Researcher: The target is an archaeal DUF35 domain-containing protein, or possibly one domain of it: MAHDRIHARQPSHHVDRWSVGRIESIGPRDGHCVVAVRPPDGDPVELVVTLAVRDLFLSRLETDDGGSPVGERVWYRKRGEGP

The starting minibinder is: GPHEIYNVALRFPTGNGYLEIPPKPVSEKELEELVEMMRKEGYKATIYYDKNGKIDFVEFEKIPN

Structure prediction before any mutation:
């Protein structure tokens, strides 16, 4: 059991690596879910999440209008690309 | 409920990084229920606070098993 009440945020030297985009599509793939995110100035990226994460994501969006997650703005980041 | 509403972002792991869903209002009770639901799915949640001591975002990591 971990009580990770960490007051510190992720290292600030990686803060400029967060990118923003809008969900273009979301669908199943091989027991996972692929979220396609379109940045304002580039090709879409595919973010693979578990079905549990998808269900939570959809649950939060359904309280709005019963609408699709398509068009929602999300931030994403790739894990450690540099040394 | 009789508790504060927090504007909480959620960060989810992807295959090679993280995805953050923009902040939406949640009560503390709703957040606790969400964290517990994800814990049953094998996720550990880390709660991060802003400078005022209010919940800012929650980051999830898959527990290896």
């Amino acid at each position: 059991m971990a009580h990770d009440r960490i007051h510190a945020r992720q290292p600030s030297h990686h803060v400029d690596r967060w990118s923003v985009g809008r969900i273009e599509s979301i669908g199943p793939r091989d027991g996972h879910c692929v979220v396609a995110v379109r940045p304002p100035d580039g090709d879409p990226v595919e973010l693979v999440v578990t079905l549990a994460v998808r269900d939570l994501f959809l649950s939060r969006l359904e309280t709005d209008d019963g609408g699709s997650p398509v068009g929602e703005r999300v931030w994403y980041r790739k894990r450690g690309e540099g040394p | 409920g009789p508790h504060e509403i927090y504007n909480v972002a959620l960060r989810f792991p992807t295959g090679n990084g993280y995805l953050e869903i923009p902040p939406k209002p949640v009560s503390e009770k709703e957040l606790e229920e969400l964290v517990e639901m994800m814990r049953k799915e094998g996720y550990k949640a880390t709660i991060y606070y802003d400078k005022n001591g209010k919940i800012d975002f929650v980051e999830f990591e898959k527990i290896p098993n």

How does it sit on the target?

Modeller: Every structure here is predicted, and every effect comes from comparing computed interfaces, with nothing measured. The binder's second strand pairs with the target, Y18 and E20 making backbone hydrogen bonds to target R77 and W75. In the preceding loop, G15 and N16 bond to the backbone of target V48 and R79. Binder L10, F12, I21, L34, M37 and M38 cover a helical face formed by target V53, L56, F57 and R60.

Researcher: How does E20Q/E41K change affinity for the target?

Modeller: It is predicted to raise it, and this candidate becomes the parent sequence. On the second strand, Q20 keeps the backbone bond to target W75, while its packing moves from that ring to target W18. In the binder's helix, K41 rests against target A52, as the glutamate did. Shedding negative charge may help, but this comparison cannot apportion credit between the changes.

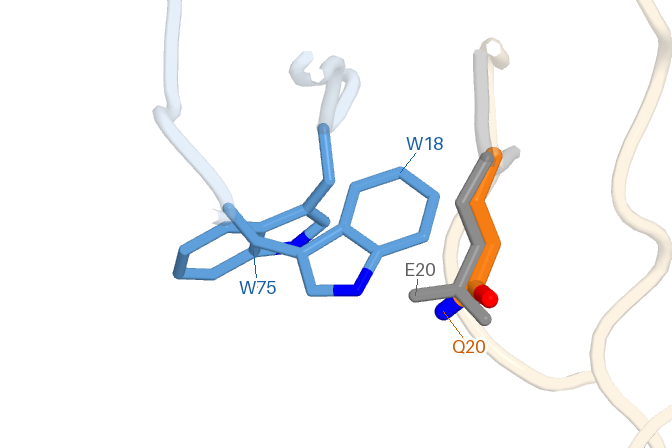
E20Q beside target W18 and W75, with the old side chain gray, the new one orange and target residues blue. In every panel, a dashed line is a polar contact in that particular model; only those that persist from model to model count as bonds in the text.

Researcher: Any binding penalty from F60V?

Modeller: Yes, a large predicted one. Binder F60, on the fifth strand, lies against target L56, whereas the valine candidate cannot be placed on the target reliably. Valine is hydrophobic too, but is probably too short to fill that space.

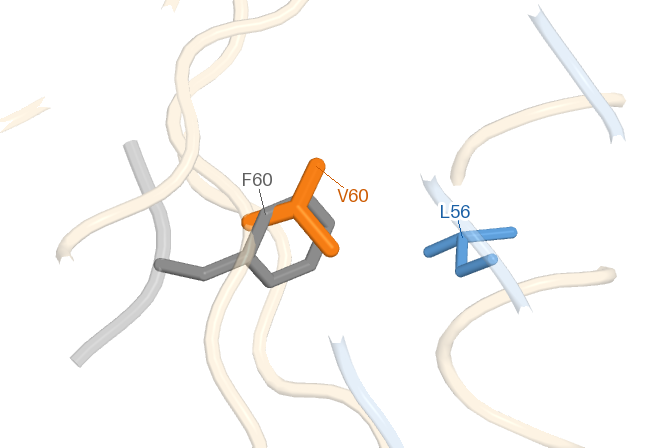
F60V with target L56.

Researcher: Is the L10Q candidate worse at binding than the parent sequence?

Modeller: Yes, far worse in the prediction. L10, on the first strand, leans against target R60, and with glutamine no dependable arrangement emerges. Arginine has a hydrocarbon stem beneath its charged tip, and a polar amide may be a poor cover for it.

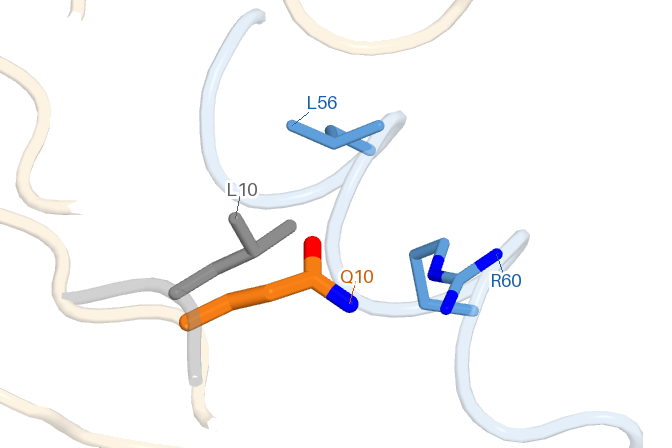
L10Q with target L56 and R60.

Researcher: True or false: P13I would cost the binder some of its binding.

Modeller: True, binding is predicted to fall. This first-strand proline sits against target V53, while isoleucine only grazes target R79. Binder N16 gains contacts with target E46, L47 and V48, but binder K41 and F60 lose target A52 and L56. Proline's rigidity may help keep the binder seated on the helical face.

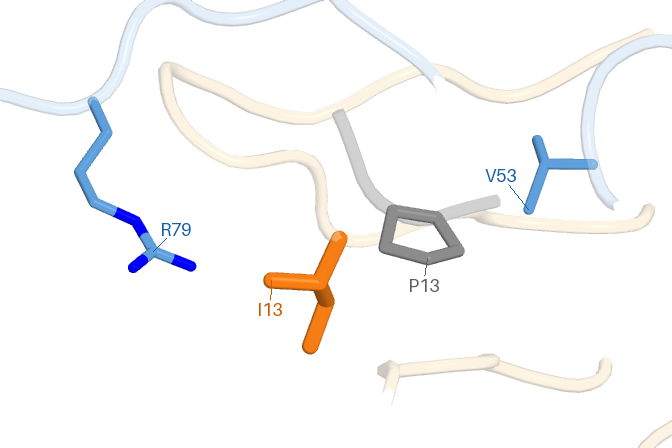
P13I with target V53 and R79.

Researcher: M37W: good idea or bad idea for binding?

Modeller: Neither, really. Modelled binding holds steady, and the parent sequence keeps methionine. From the binder's helix, M37 touches target L56, and tryptophan reaches target D55 as well. There seems to be room for the large ring, but little to gain from it.

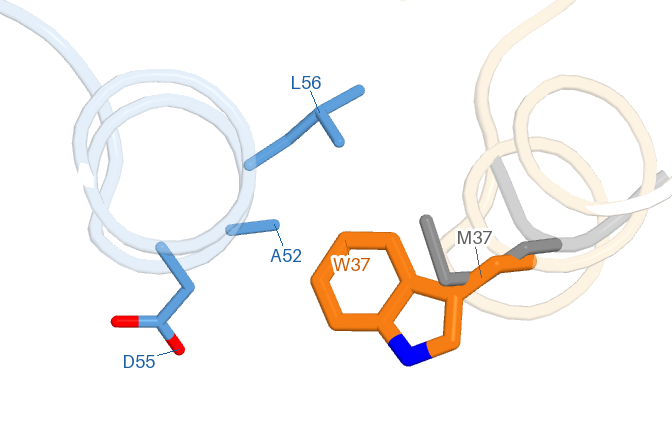
M37W with target A52, D55 and L56.

Researcher: How does G17Q affect affinity?

Modeller: It is expected to lower it. This loop glycine only brushes target R77, K78 and R79. Glutamine presses against target L47, R77 and K78, but binder G15 loses its backbone bond to target V48, and binder I21 loses target L61. Making room for a side chain probably disturbs the loop's fit.

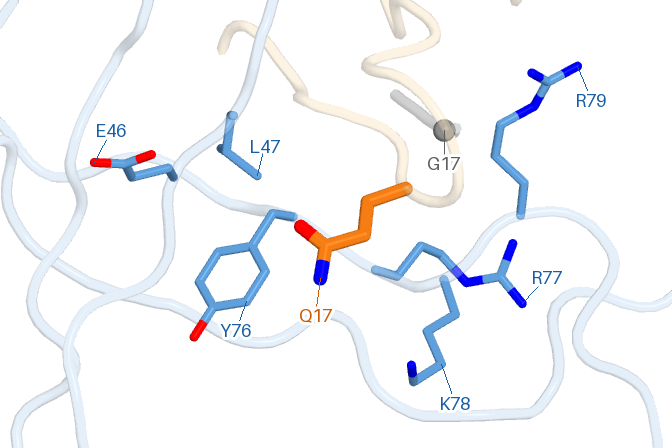
G17Q with target L47, R77, K78 and R79.

Researcher: Does G17L carry a binding penalty?

Modeller: Yes, a heavy one is predicted. Leucine also meets target L47, R77 and K78, and the binder shifts position. The same contacts with target V48 and L61 go, as does the one between binder F12 and target F57. With both a polar and a nonpolar replacement faring poorly, glycine's small size or backbone freedom is the likely requirement.

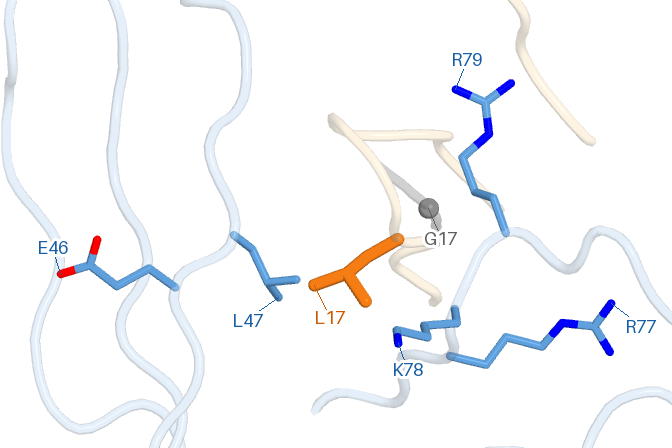
G17L with target L47, R77, K78 and R79.

Researcher: Does the Q20Y candidate bind less well than the parent sequence?

Modeller: Yes, it is computed to be far worse. Tyrosine keeps glutamine's contact with target W18 and backbone bond to target W75, and adds packing on W75. However, the binder moves, and its I21 and F60 come away from target L61 and L56. A bulky ring by the tryptophans may lever it off the helical face.

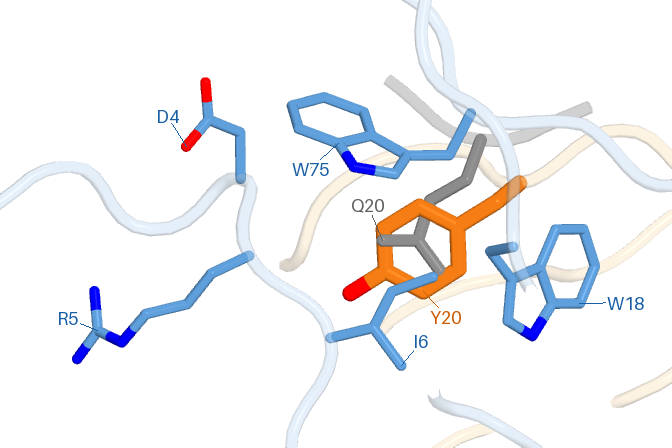
Q20Y with target W18 and W75.

Researcher: True or false: G15E would cost some binding.

Modeller: False; predicted binding improves, and G15E joins the parent sequence. Glutamate retains this loop position's backbone bond to target V48, packs against that valine, and adds a hydrogen bond from its backbone to target R79. Binder P22 also meets target R73. The benefit may come from a closer fit rather than from charge, since no salt bridge appears.

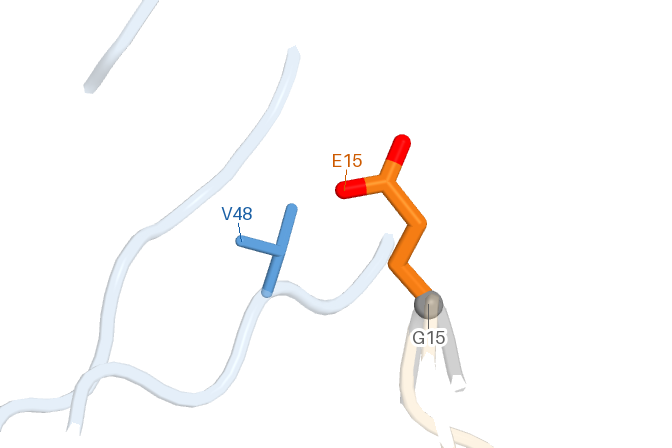
G15E with target V48.

Researcher: Is D50Y a good or a bad idea for binding?

Modeller: Neither; expected binding is about the same, so D50 stays. This binder loop position makes no lasting target contact as aspartate or tyrosine. A hydrogen bond appears between the backbone of binder P25 and target R60, without evident benefit.

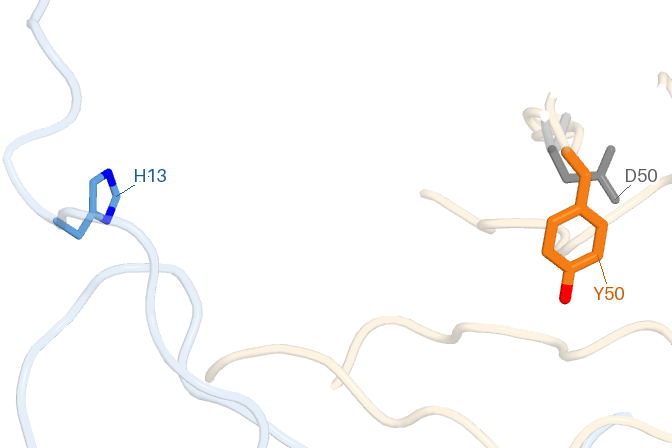
D50Y with target H13.

Researcher: What does G17Y do to affinity?

Modeller: It lowers predicted affinity sharply. In the current parent sequence, the G17 backbone hydrogen-bonds to target R79. Tyrosine replaces that bond with packing across target V45, L47, Y76, R77 and K78, while binder P22 loses target R73. Even this broad contact apparently cannot make up for the close approach that glycine allows.

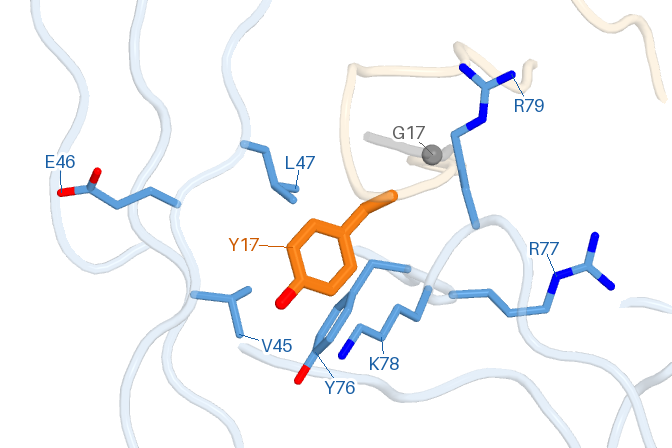
G17Y with target V45, L47, Y76, R77, K78 and R79.

Researcher: Any binding penalty from F57M in the binder?

Modeller: None is predicted, and no bonus either, so it is not carried forward. This fifth-strand phenylalanine only skims target H13, and methionine finds no consistent partner on the target. The position seems peripheral to the interface.

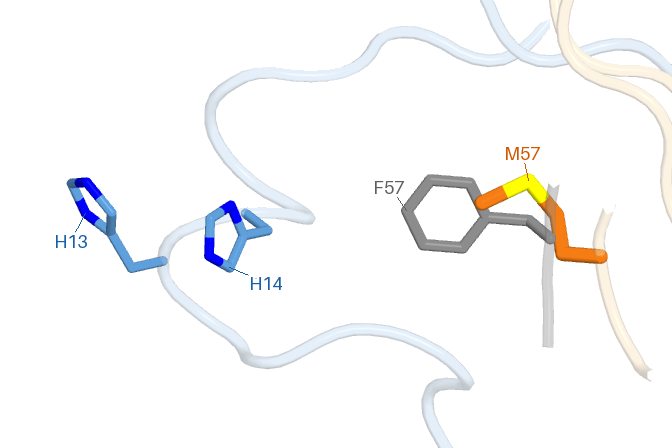
Binder F57M with target H13 and H14.

Researcher: Is the R11E candidate worse at binding than the parent sequence?

Modeller: Yes, far worse as modelled. R11, on the first strand, lies against target W18. Glutamate still touches that ring and adds contacts with target H7 and R9, but the binder is displaced. Its L10 and K41 leave target L56 and A52, and its Y43 loses a hydrogen bond to target T50. Arginine generally pairs well with aromatic rings, and reversing the charge may draw the strand toward target R9 instead.

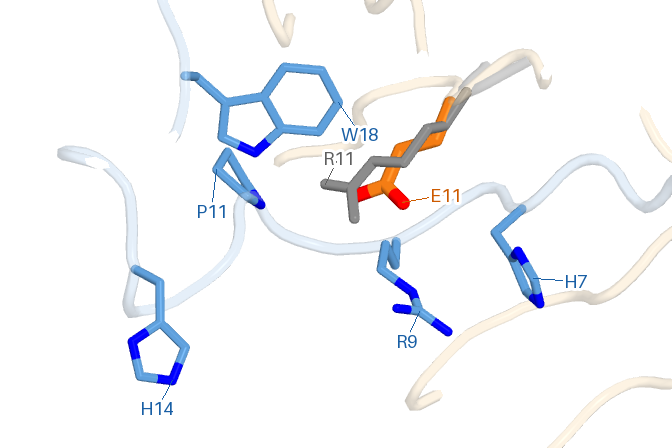
R11E with target H7, R9 and W18.

Researcher: True or false: F60M would give up some binding.

Modeller: False; computed binding is retained, though without a gain the parent sequence keeps F60. Methionine contacts target L56 just as phenylalanine does, although binder L10 loses touch with that leucine. Set beside the valine result, this suggests that the position needs hydrophobic reach more than an aromatic ring.

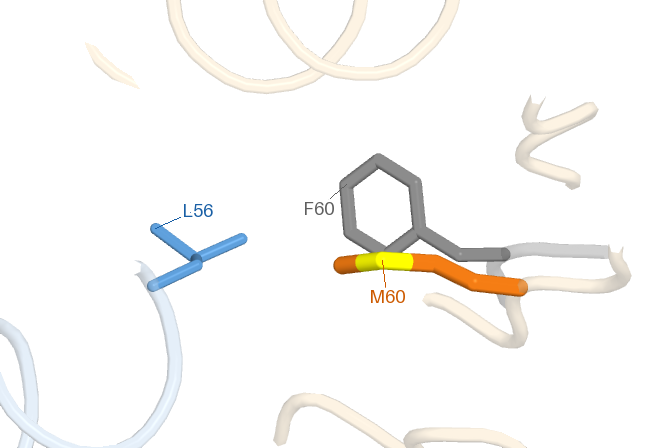
F60M with target L56.

Researcher: And K41E, good idea or bad?

Modeller: Bad, by the prediction: binding drops, so K41 stays. This restores the starting residue in the binder's helix and shows that lysine contributes in its own right. Both side chains touch target A52, so that contact does not explain the difference, though binder L10 loses target L56. Nearby target D55 may favor a positive neighbor, but no salt bridge is modelled.

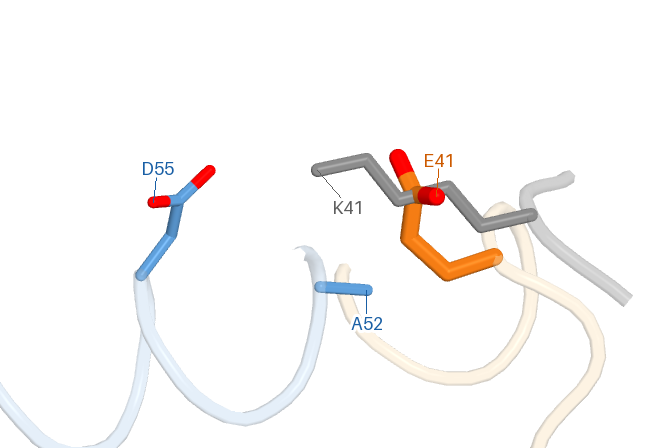
K41E with target A52 and D55.

Researcher: How does L10F change affinity?

Modeller: It is predicted to raise it, and L10F enters the parent sequence. Like leucine, phenylalanine lies on target L56 and R60. The difference is in the surroundings, where target R60 gains a hydrogen bond to the backbone of binder P25, packing with binder V26 and a salt bridge with binder E30. The broad ring may hold the arginine where these partners can reach it.

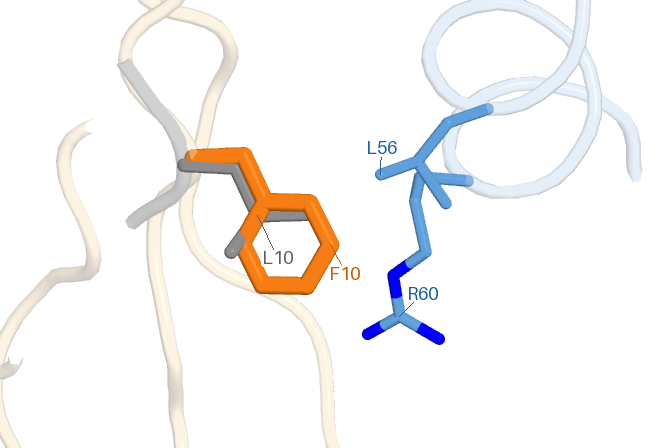
L10F with target L56 and R60.

Researcher: Is there a binding penalty for I21T?

Modeller: Neither penalty nor bonus is expected, and I21 stays. Both residues reach from their loop to target F57, R60 and L61. Elsewhere contacts are traded: binder V8 gains a backbone bond to target R60, for example, as binder P25 loses its own. Threonine branches like isoleucine, which may preserve enough of the fit.

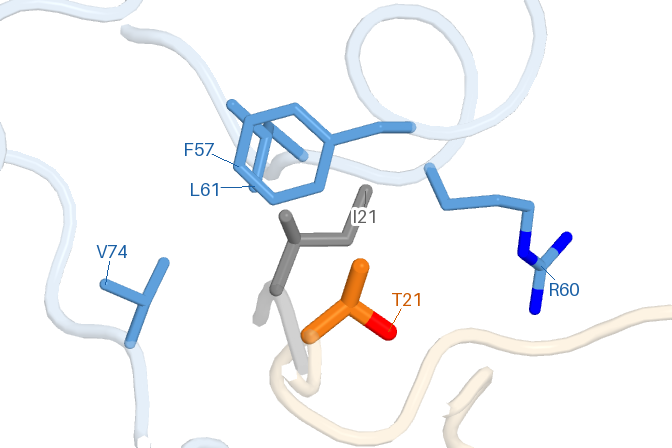
I21T with target F57, R60, L61 and V74.

Researcher: Does V8A leave binding weaker than in the parent sequence?

Modeller: Yes, it is predicted to be weaker, so V8 remains. This first-strand valine has no persistent target contact, and alanine scarcely reaches target R60. Yet binder V26 loses target R60, and binder Y18 loses target R79. The effect looks indirect, with valine perhaps supporting the binder's own fold.

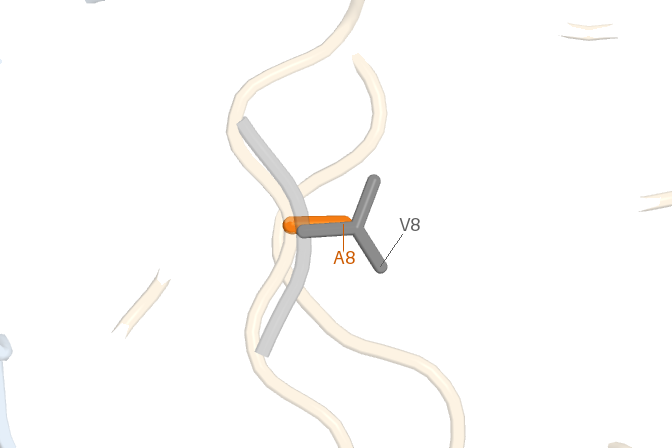
V8A, with the old binder laid onto the new pose and no target residue close enough to be drawn.

Researcher: Which candidate comes out best overall?

Modeller: The one carrying L10F/G15E/E20Q/E41K, which has a confidently modelled interface and is predicted to bind far better than the start. Its sequence is: GPHEIYNVAFRFPTENGYLQIPPKPVSEKELEELVEMMRKKGYKATIYYDKNGKIDFVEFEKIPN

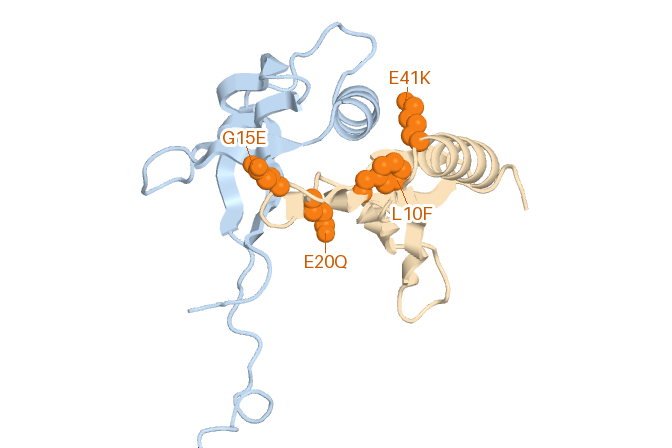
The whole final complex, with the target pale blue, the binder pale orange and side chains that differ from the start as orange spheres.

Researcher: So what does this target want from a binder?

Modeller: The predictions favor backbone pairing with the target's strands together with hydrophobic cover for its helical face. Binder E15, N16, Y18 and Q20 supply the bonds to target V48, R79, R77 and W75. Glutamate is preferred to glycine at binder position 15, while glycine beats every replacement tried at 17. Q20 fits, though its own benefit over glutamate is unresolved.

Over target V53, L56, F57 and R60, they favor large nonpolar side chains: phenylalanine at binder position 10 and phenylalanine or methionine at 60, alongside F12, L34 and M38. They also favor keeping binder V8, R11, P13 and K41, whereas positions 21, 37, 50 and 57 tolerate the alternatives tried.

In the binder, they argue against a polar residue at 10, a short one at 60, a bulky ring at 20 and negative charge at 11 or 41. Added contacts tend not to pay when they cost existing backbone bonds or loosen the hold on the target's helical face.